Reshaping a nanobody against a MoaD/ThiS family protein

The starting design was a nanobody of 112 residues, modelled with its three CDR loops and part of its framework against a MoaD/ThiS family protein from Anaerolineae.

Target: MKVTVQFGAPLSRIIGERKTALTLAEGATVTDALDALRDRYPDFDAGLQGKGLRQPLDQVVYALFLNARPIPWERAAETLLRNGDRLSLFLPVAGG

Starting nanobody: EVQLVESGGGLVQAGGSLRLSCVASGIPASLFLPAWYRQPPGNERDWVATIEDEGPESADSVKGRFTVSRDNAKNTLYLQMNSLEPEDTATYYCWDAFNNIWGQGTLVTVSS

The predicted pose of the binder on its target:
């Protein structure tokens, strides 16, 4: 099955893309998608922590969105994906 | 430079309606992925509603009462708020998810 992934700034700059596609096994979870992203992008985990920038960010908390709805990180392992799903990693924290 | 400017907030009695607007400038509509958040007094910002090409989504607490829409020709995001409750009192923010840019906020006060 195919899942679209979207990245917000500044993670998108570290990844080098705003969007990518994953091909995942049937029955894959959000955690499986995150693992696939870690395999594809070596800087993914550092990017989620706000590192890998000229001026690293502190206290960065990205949010997960599935089909435009936020989901808790703690539910990623139990959240099943379907073909055509959109997974997004955005930073909805006011600057400064 | 990208700017988001919210408007339409005010004081309204419970059961009333308001329509909020967010005008985006300095960015084409294709690169603007907008959402509404709100911050109740003394609380963190909470997601309210998002609209993507696949359609609108909203938080369960406002579903059926709030409707998000956009006008790409005007590069404007709207939030129609009906059946307002005192719990809806908050500063409402427009947010661009792709660029992580926030507007200044517009205050909505719902009196009982």

Residues are numbered sequentially along each chain, without an antibody numbering scheme. Every structure and every effect on binding described here came from computer prediction, not from measurement.

The nanobody's CDR1 and CDR3 met around the target's Phe90, on a strand, while Trp95, Asn100 and the framework's Trp102 followed the target's tail from Leu91 to Ala94. CDR2 lay against the target's Ala68, with acidic side chains reaching to its Arg69 and Arg86. Each mutant of the nanobody was compared with the best design so far, called the reference.

The first mutant was L33K+E57D+F98L. Leu33 and Phe98 both rested on the target's Phe90, Phe98 also met its Gln6 and the backbone of Ala9, and Glu57 formed a salt bridge with its Arg69. The mutant ranked lower. It could not be placed reliably, so its contacts are unknown, but a charge beside the target's aromatic ring may have been unwelcome.

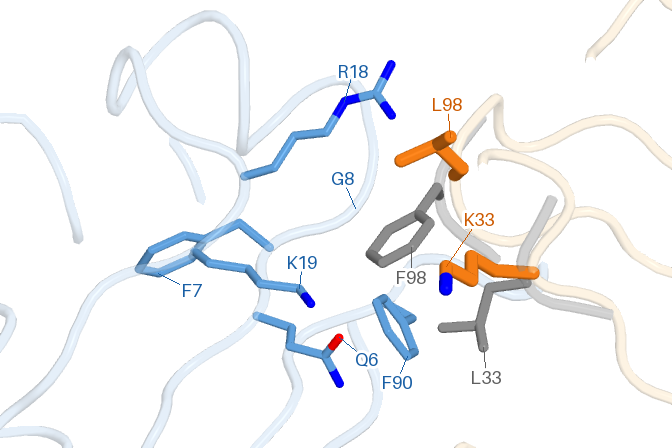
F98L and L33K overlaid on the reference pose near the target's Gln6 and Phe90, with old side chains gray, new ones orange and target residues blue. Here and below, any dashes link polar atoms that lie close in one sampled model; the discussion ignores those that don't recur across predictions.

E52L+E54P+F98V replaced two CDR2 glutamates that paired with the target's Arg86, along with Phe98. It was a poorer predicted binder. No dependable arrangement emerged; losing both charge pairs and an aromatic ring offers several possible causes.

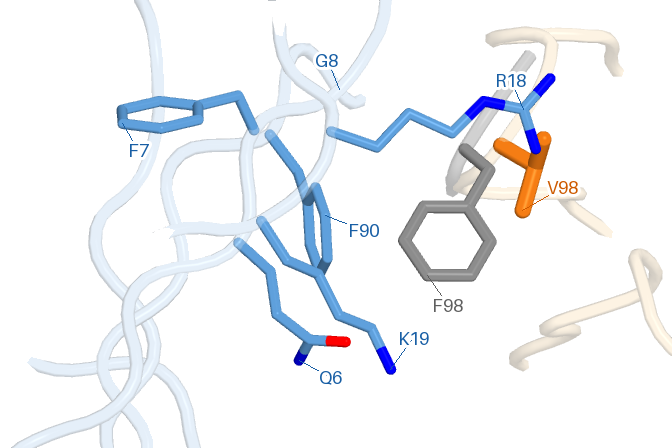
F98V overlaid on the reference pose near the target's Gln6, Gly8 and Phe90.

L33F+E52A+E57K enlarged the residue on the target's Phe90 and changed the partners of its Arg86 and Arg69. The result was a predicted loss. The pose was uncertain, though a lysine facing an arginine would be expected to repel it.

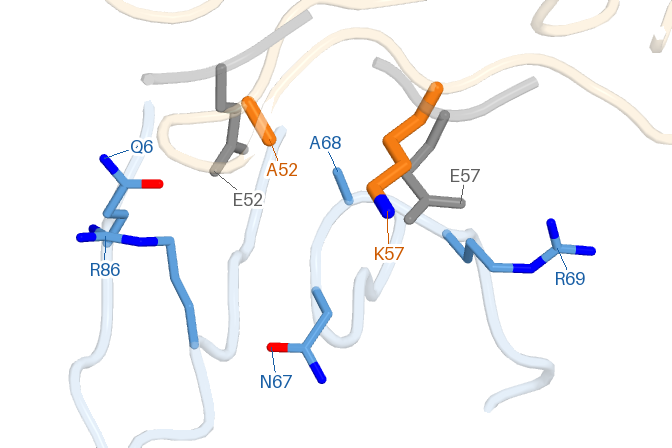
E57K and E52A beside the target's Ala68, Arg69 and Arg86.

In L31R+L33T+F98L, the replaced Leu31 had only grazed the target's Arg18, while the other two residues covered its Phe90. This mutant ranked far lower, with no trustworthy pose. Shrinking both neighbors of that ring while bringing a positive charge near Arg18 may have compounded the cost.

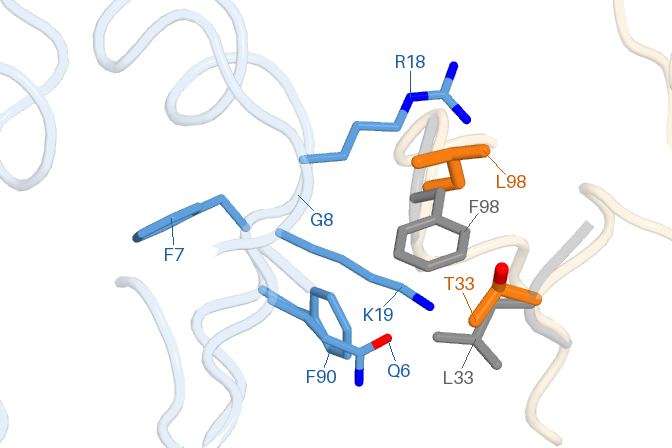
F98L and L33T overlaid on the reference pose around the target's Phe90.

E57N changed only the glutamate that lay against the target's Ala68 and paired with its Arg69. It was predicted to be damaging, and the complex became uncertain. Asparagine evidently suited this setting less well, but charge and shape changed together, so the salt bridge need not be the explanation.

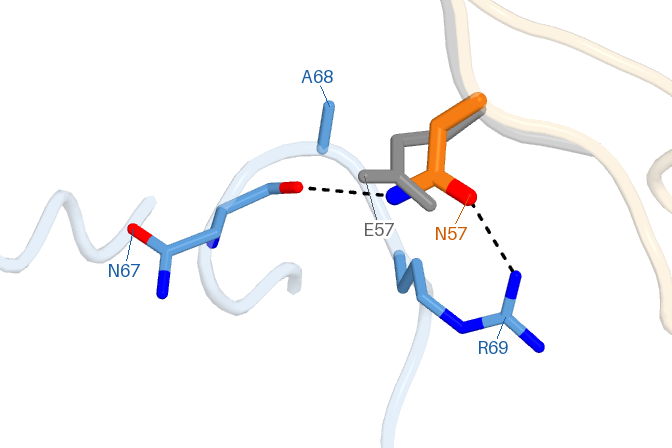
E57N next to the target's Asn67, Ala68 and Arg69.

L33W+E54D+A97F put large rings in place of Leu33 and Ala97, both on the target's Phe90, and shortened a partner of its Arg86. The predicted loss was large. No reliable pose was found, and crowding around Phe90 is a plausible cause.

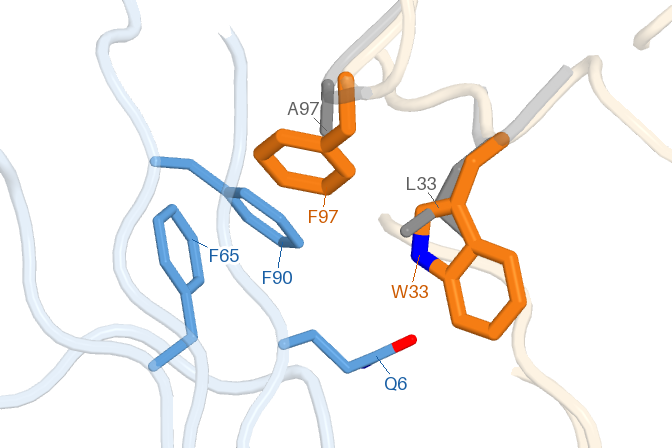
A97F and L33W overlaid on the reference pose by the target's Phe65 and Phe90.

L31S+L33F+T50P altered the leucines near the target's Arg18 and Phe90, plus Thr50, which touched its Ala68. It ranked lower. The placement was unresolved, although proline, which restricts the backbone and lacks threonine's hydroxyl, could have disturbed CDR2.

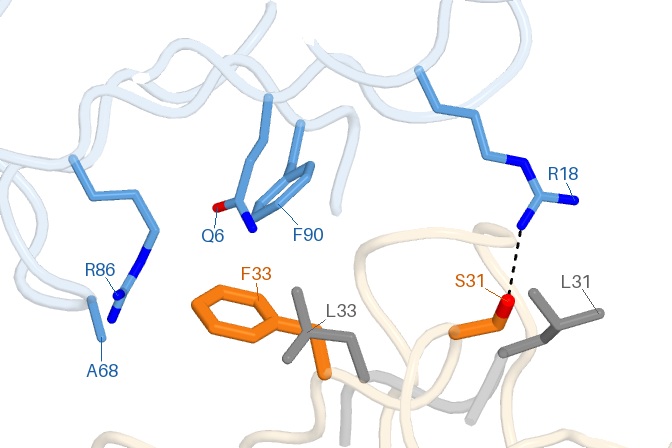
L33F and L31S near the target's Arg18 and Phe90.

L31D+L33F+S58Y changed the same two leucines and Ser58, whose backbone hydrogen-bonded to the target's Arg69. This was a better predicted binder and became the reference. Asp31 formed a salt bridge with the target's Arg18, Phe33 sat on its Phe90, and Tyr58 kept the backbone bond. The nanobody's Thr50 and Glu52 also gained hydrogen bonds to the backbone of the target's Ala68, and Trp47 reached its Phe65. The new charge pair probably helped, but no substitution can be credited alone. Phe33 had already appeared in two lower-ranking mutants, so its companions mattered.

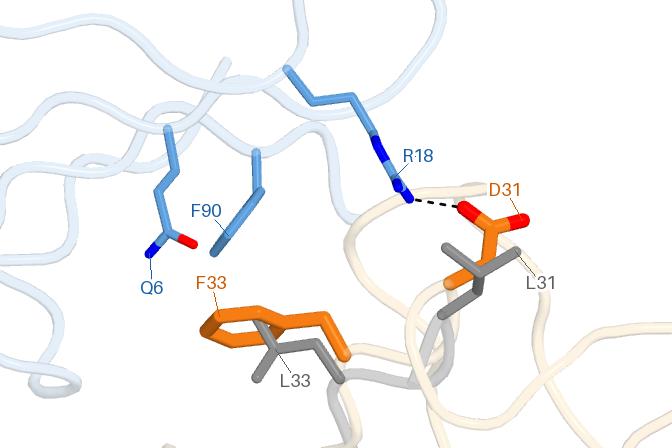
L33F and L31D with the target's Gln6, Arg18 and Phe90.

S30G+E57K+N100Y replaced a serine at the fringe of the target's Arg18, the partner of its Arg69, and Asn100, which hydrogen-bonded to the backbone of its Leu91. It was a much poorer predicted binder. With no settled pose, the suspects are charge repulsion and a bulky ring where a small amide had fitted the tail.

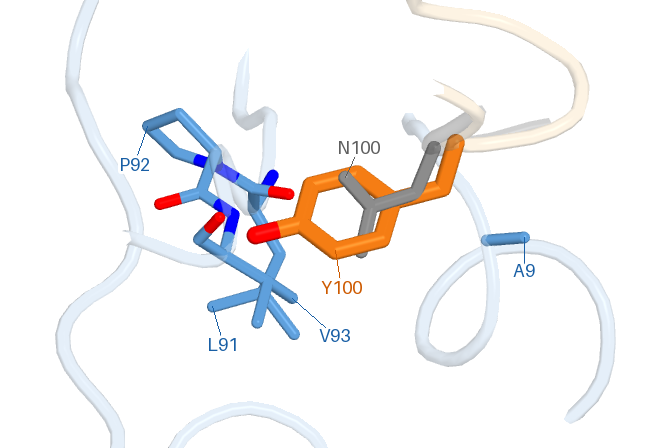
N100Y overlaid on the reference pose along the target's Leu91, Pro92 and Val93.

D31F+A97G+F98S removed the aspartate paired with the target's Arg18 and trimmed two residues on its Phe90, of which Phe98 also touched Arg18 and bonded to the backbone of Ala9. The combination was predicted to be damaging. Phe31 lay against the arginine without a charge to offer, while Gly97 and Ser98 only skimmed the target. The lost aromatic packing and salt bridge seem the likeliest costs.

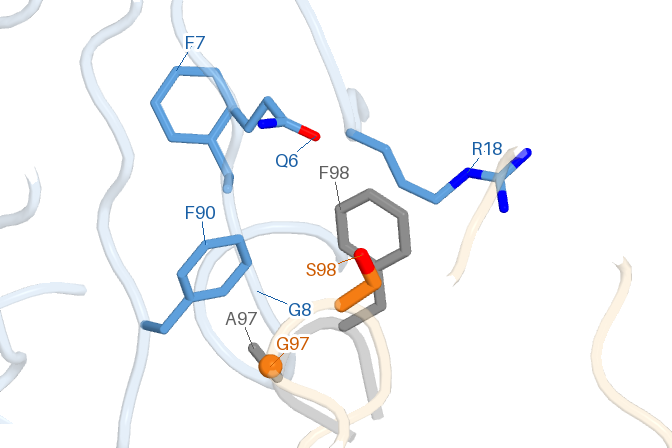
F98S and A97G near the target's Gly8, Arg18 and Phe90.

S30T+D31S+N99H changed Asp31 again, with two residues that made only glancing contact, Ser30 at the target's Arg18 and Asn99 at its Ala9. The mutant ranked lower. Ser31 held Arg18 by a hydrogen bond, Thr30 stayed peripheral and His99 found no consistent partner. The nanobody's Phe98 also slipped off Arg18. Leaving that arginine without an acidic partner may explain the loss.

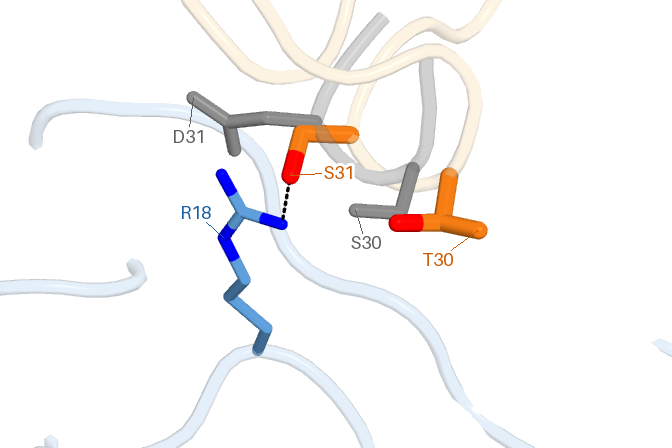
D31S and S30T beside the target's Arg18.

E52Y replaced a glutamate that bonded to the backbone of the target's Ala68 and paired with its Arg86. On its own, it produced a predicted loss. Tyrosine touched both residues but made neither polar interaction, and the nanobody's Glu54 and Trp47 lost packing contacts. This spot appears to reward a carboxylate more than added surface.

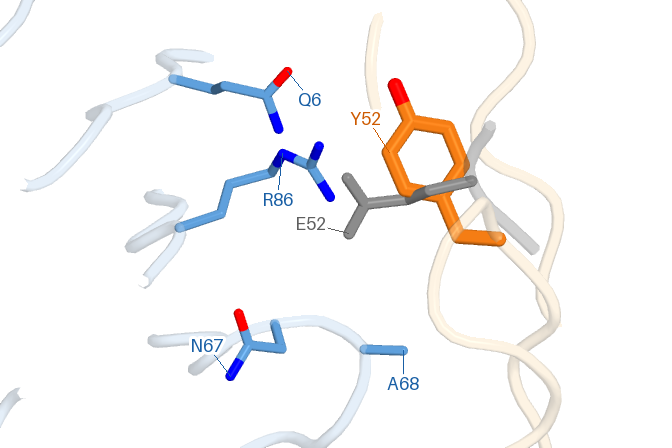
E52Y between the target's Ala68 and Arg86.

F33I+E52Y+E57L combined that substitution with changes to the ring on the target's Phe90 and the glutamate at its Arg69. It ranked far lower and had no dependable pose. The fall exceeded that of E52Y alone, suggesting a further cost from one or both aliphatic replacements.

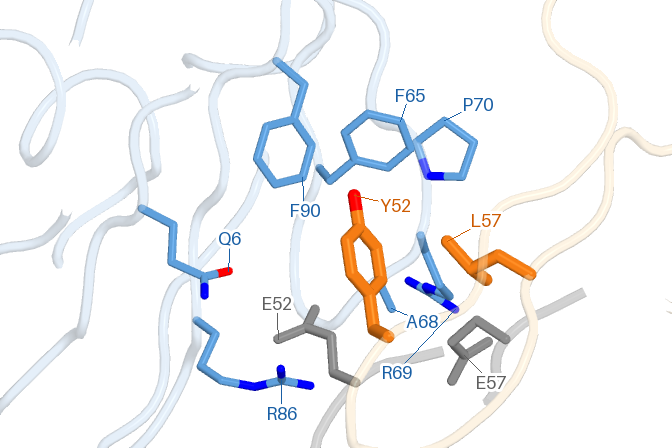
E52Y and E57L near the target's Ala68, Arg69 and Arg86.

W95M replaced the CDR3 tryptophan that spanned the target's Phe65, Phe90, Leu91 and Pro92. This single substitution was predicted to be highly damaging, and the nanobody could no longer be placed with confidence. Methionine is also hydrophobic, but a thin, flexible chain probably cannot cover the patch as a broad ring does.

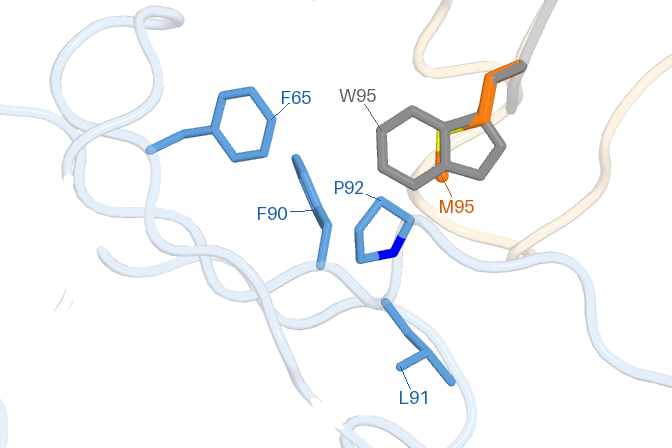
W95M among the target's Phe65, Phe90, Leu91 and Pro92.

E57A+A97G+N99D changed the partner of the target's Arg69, the alanine on its Phe90 and the asparagine near its Ala9. It was predicted to be advantageous and became the reference. Asp99 took over the salt bridge to the target's Arg18 from Asp31. Ala57 fitted against the target's Ala68 and Arg69, while Gly97 made little contact. The nanobody's Phe33 now reached the target's Phe65, as it had in the earlier mutant with Gly97, and Phe98 reached its Lys19. Smaller side chains may have let the rings settle, though the contributions cannot be separated. The salt bridge from position 57 was dispensable here.

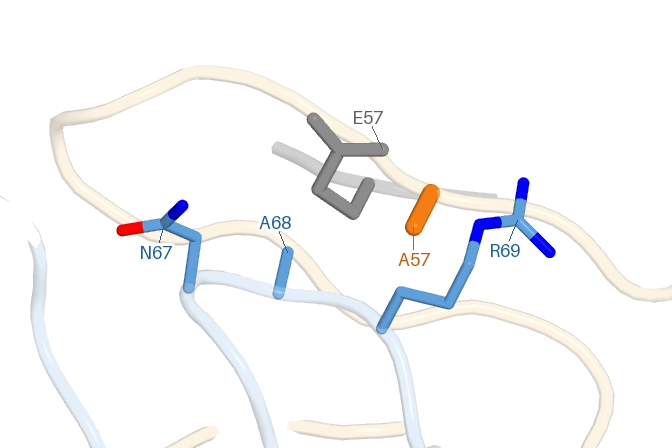
E57A against the target's Asn67, Ala68 and Arg69.

F33L+D53E+A57L restored leucine where Phe33 touched the target's Phe65 and Phe90, lengthened an aspartate then paired with its Arg86, and enlarged the alanine by its Ala68. A large predicted loss followed. The pose was unreliable, but this was another steep fall for a mutant combining an aliphatic residue at 33 with leucine at 57.

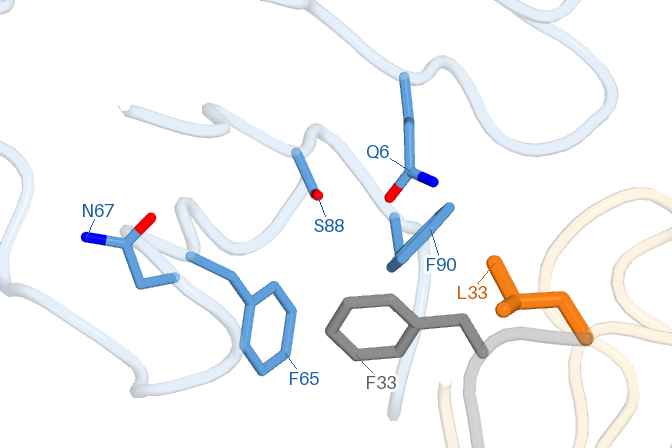
F33L near the target's Phe65, Ser88 and Phe90.

F33V+D99Q+N100L replaced the same ring, the partner of the target's Arg18, and Asn100, now bonded to the backbone of its Val93. It was a far poorer predicted binder, without a credible pose. Each substitution removed a different feature, whether ring, charge or hydrogen-bonding side chain, and any could have contributed.

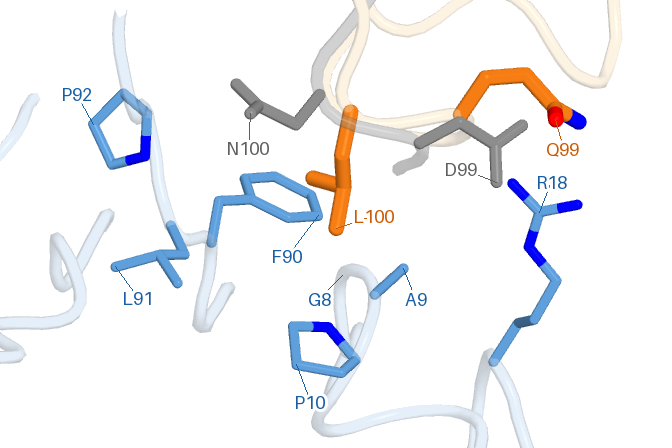
N100L and D99Q overlaid on the reference pose near the target's Arg18, Leu91 and Pro92.

P56T changed a CDR2 proline that only brushed the target's Ala68. It gave a predicted gain and became the reference. Threonine made hardly any contact either, so direct interactions do not explain the result. Elsewhere, Glu52 regained its bond to the backbone of the target's Ala68, Glu54 moved from its Asn67 to Arg86, and Asp31 paired with its Lys19. Removing proline's constraint may have allowed the loop to adjust.

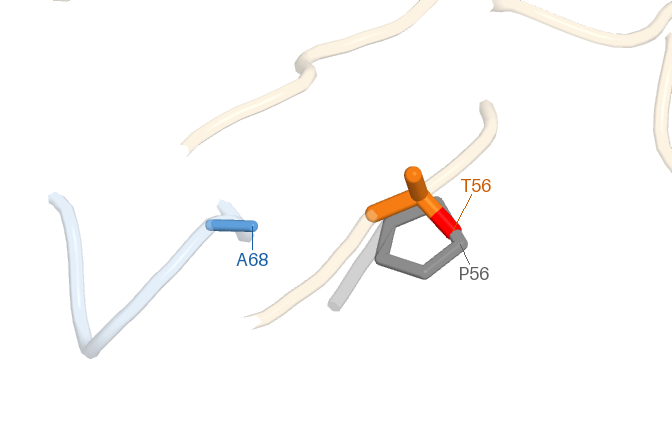
P56T beside the target's Ala68.

The best design overall carried L31D+L33F+P56T+E57A+S58Y+A97G+N99D. It ranked far higher than the start, and its interface was predicted with confidence.

Final nanobody: EVQLVESGGGLVQAGGSLRLSCVASGIPASDFFPAWYRQPPGNERDWVATIEDEGTAYADSVKGRFTVSRDNAKNTLYLQMNSLEPEDTATYYCWDGFDNIWGQGTLVTVSS

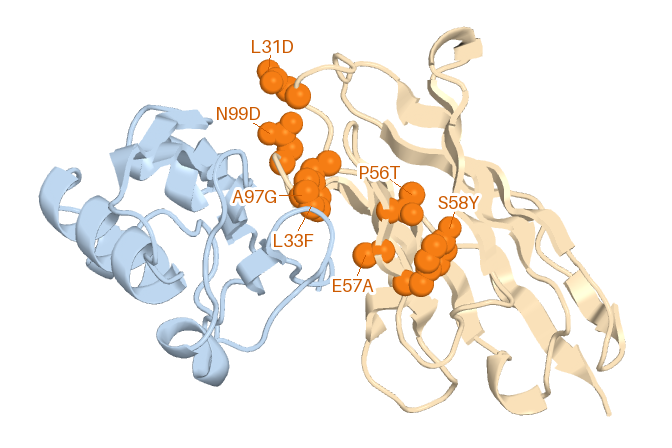
The final complex, with the target pale blue, the nanobody pale orange and the side chains that differ from the start as orange spheres.

Against this target, the predictions favor broad aromatic side chains over its Phe65, Phe90 and Pro92. The nanobody's Trp95 has the clearest support, with Phe33 and Phe98 alongside and a small residue at 97. Along the target's tail, the best design kept Trp102 and used Asn100 to hydrogen-bond to the exposed backbone.

Around that center, the predictions favor acidic partners for the target's basic residues: Glu52 for Arg86, Asp99 for Arg18 and Asp31 for Lys19. At the target's Ala68 and Arg69, a compact Ala57 and backbone hydrogen bonds sufficed, with threonine preferred to proline at 56. They argue against shrinking Trp95 or trading the charge of Glu52 for bulk. On the weaker evidence of combined substitutions, they also discourage positive charges facing the arginines, leucine at 57, crowding at 97, and removing the rings at 33 and 98.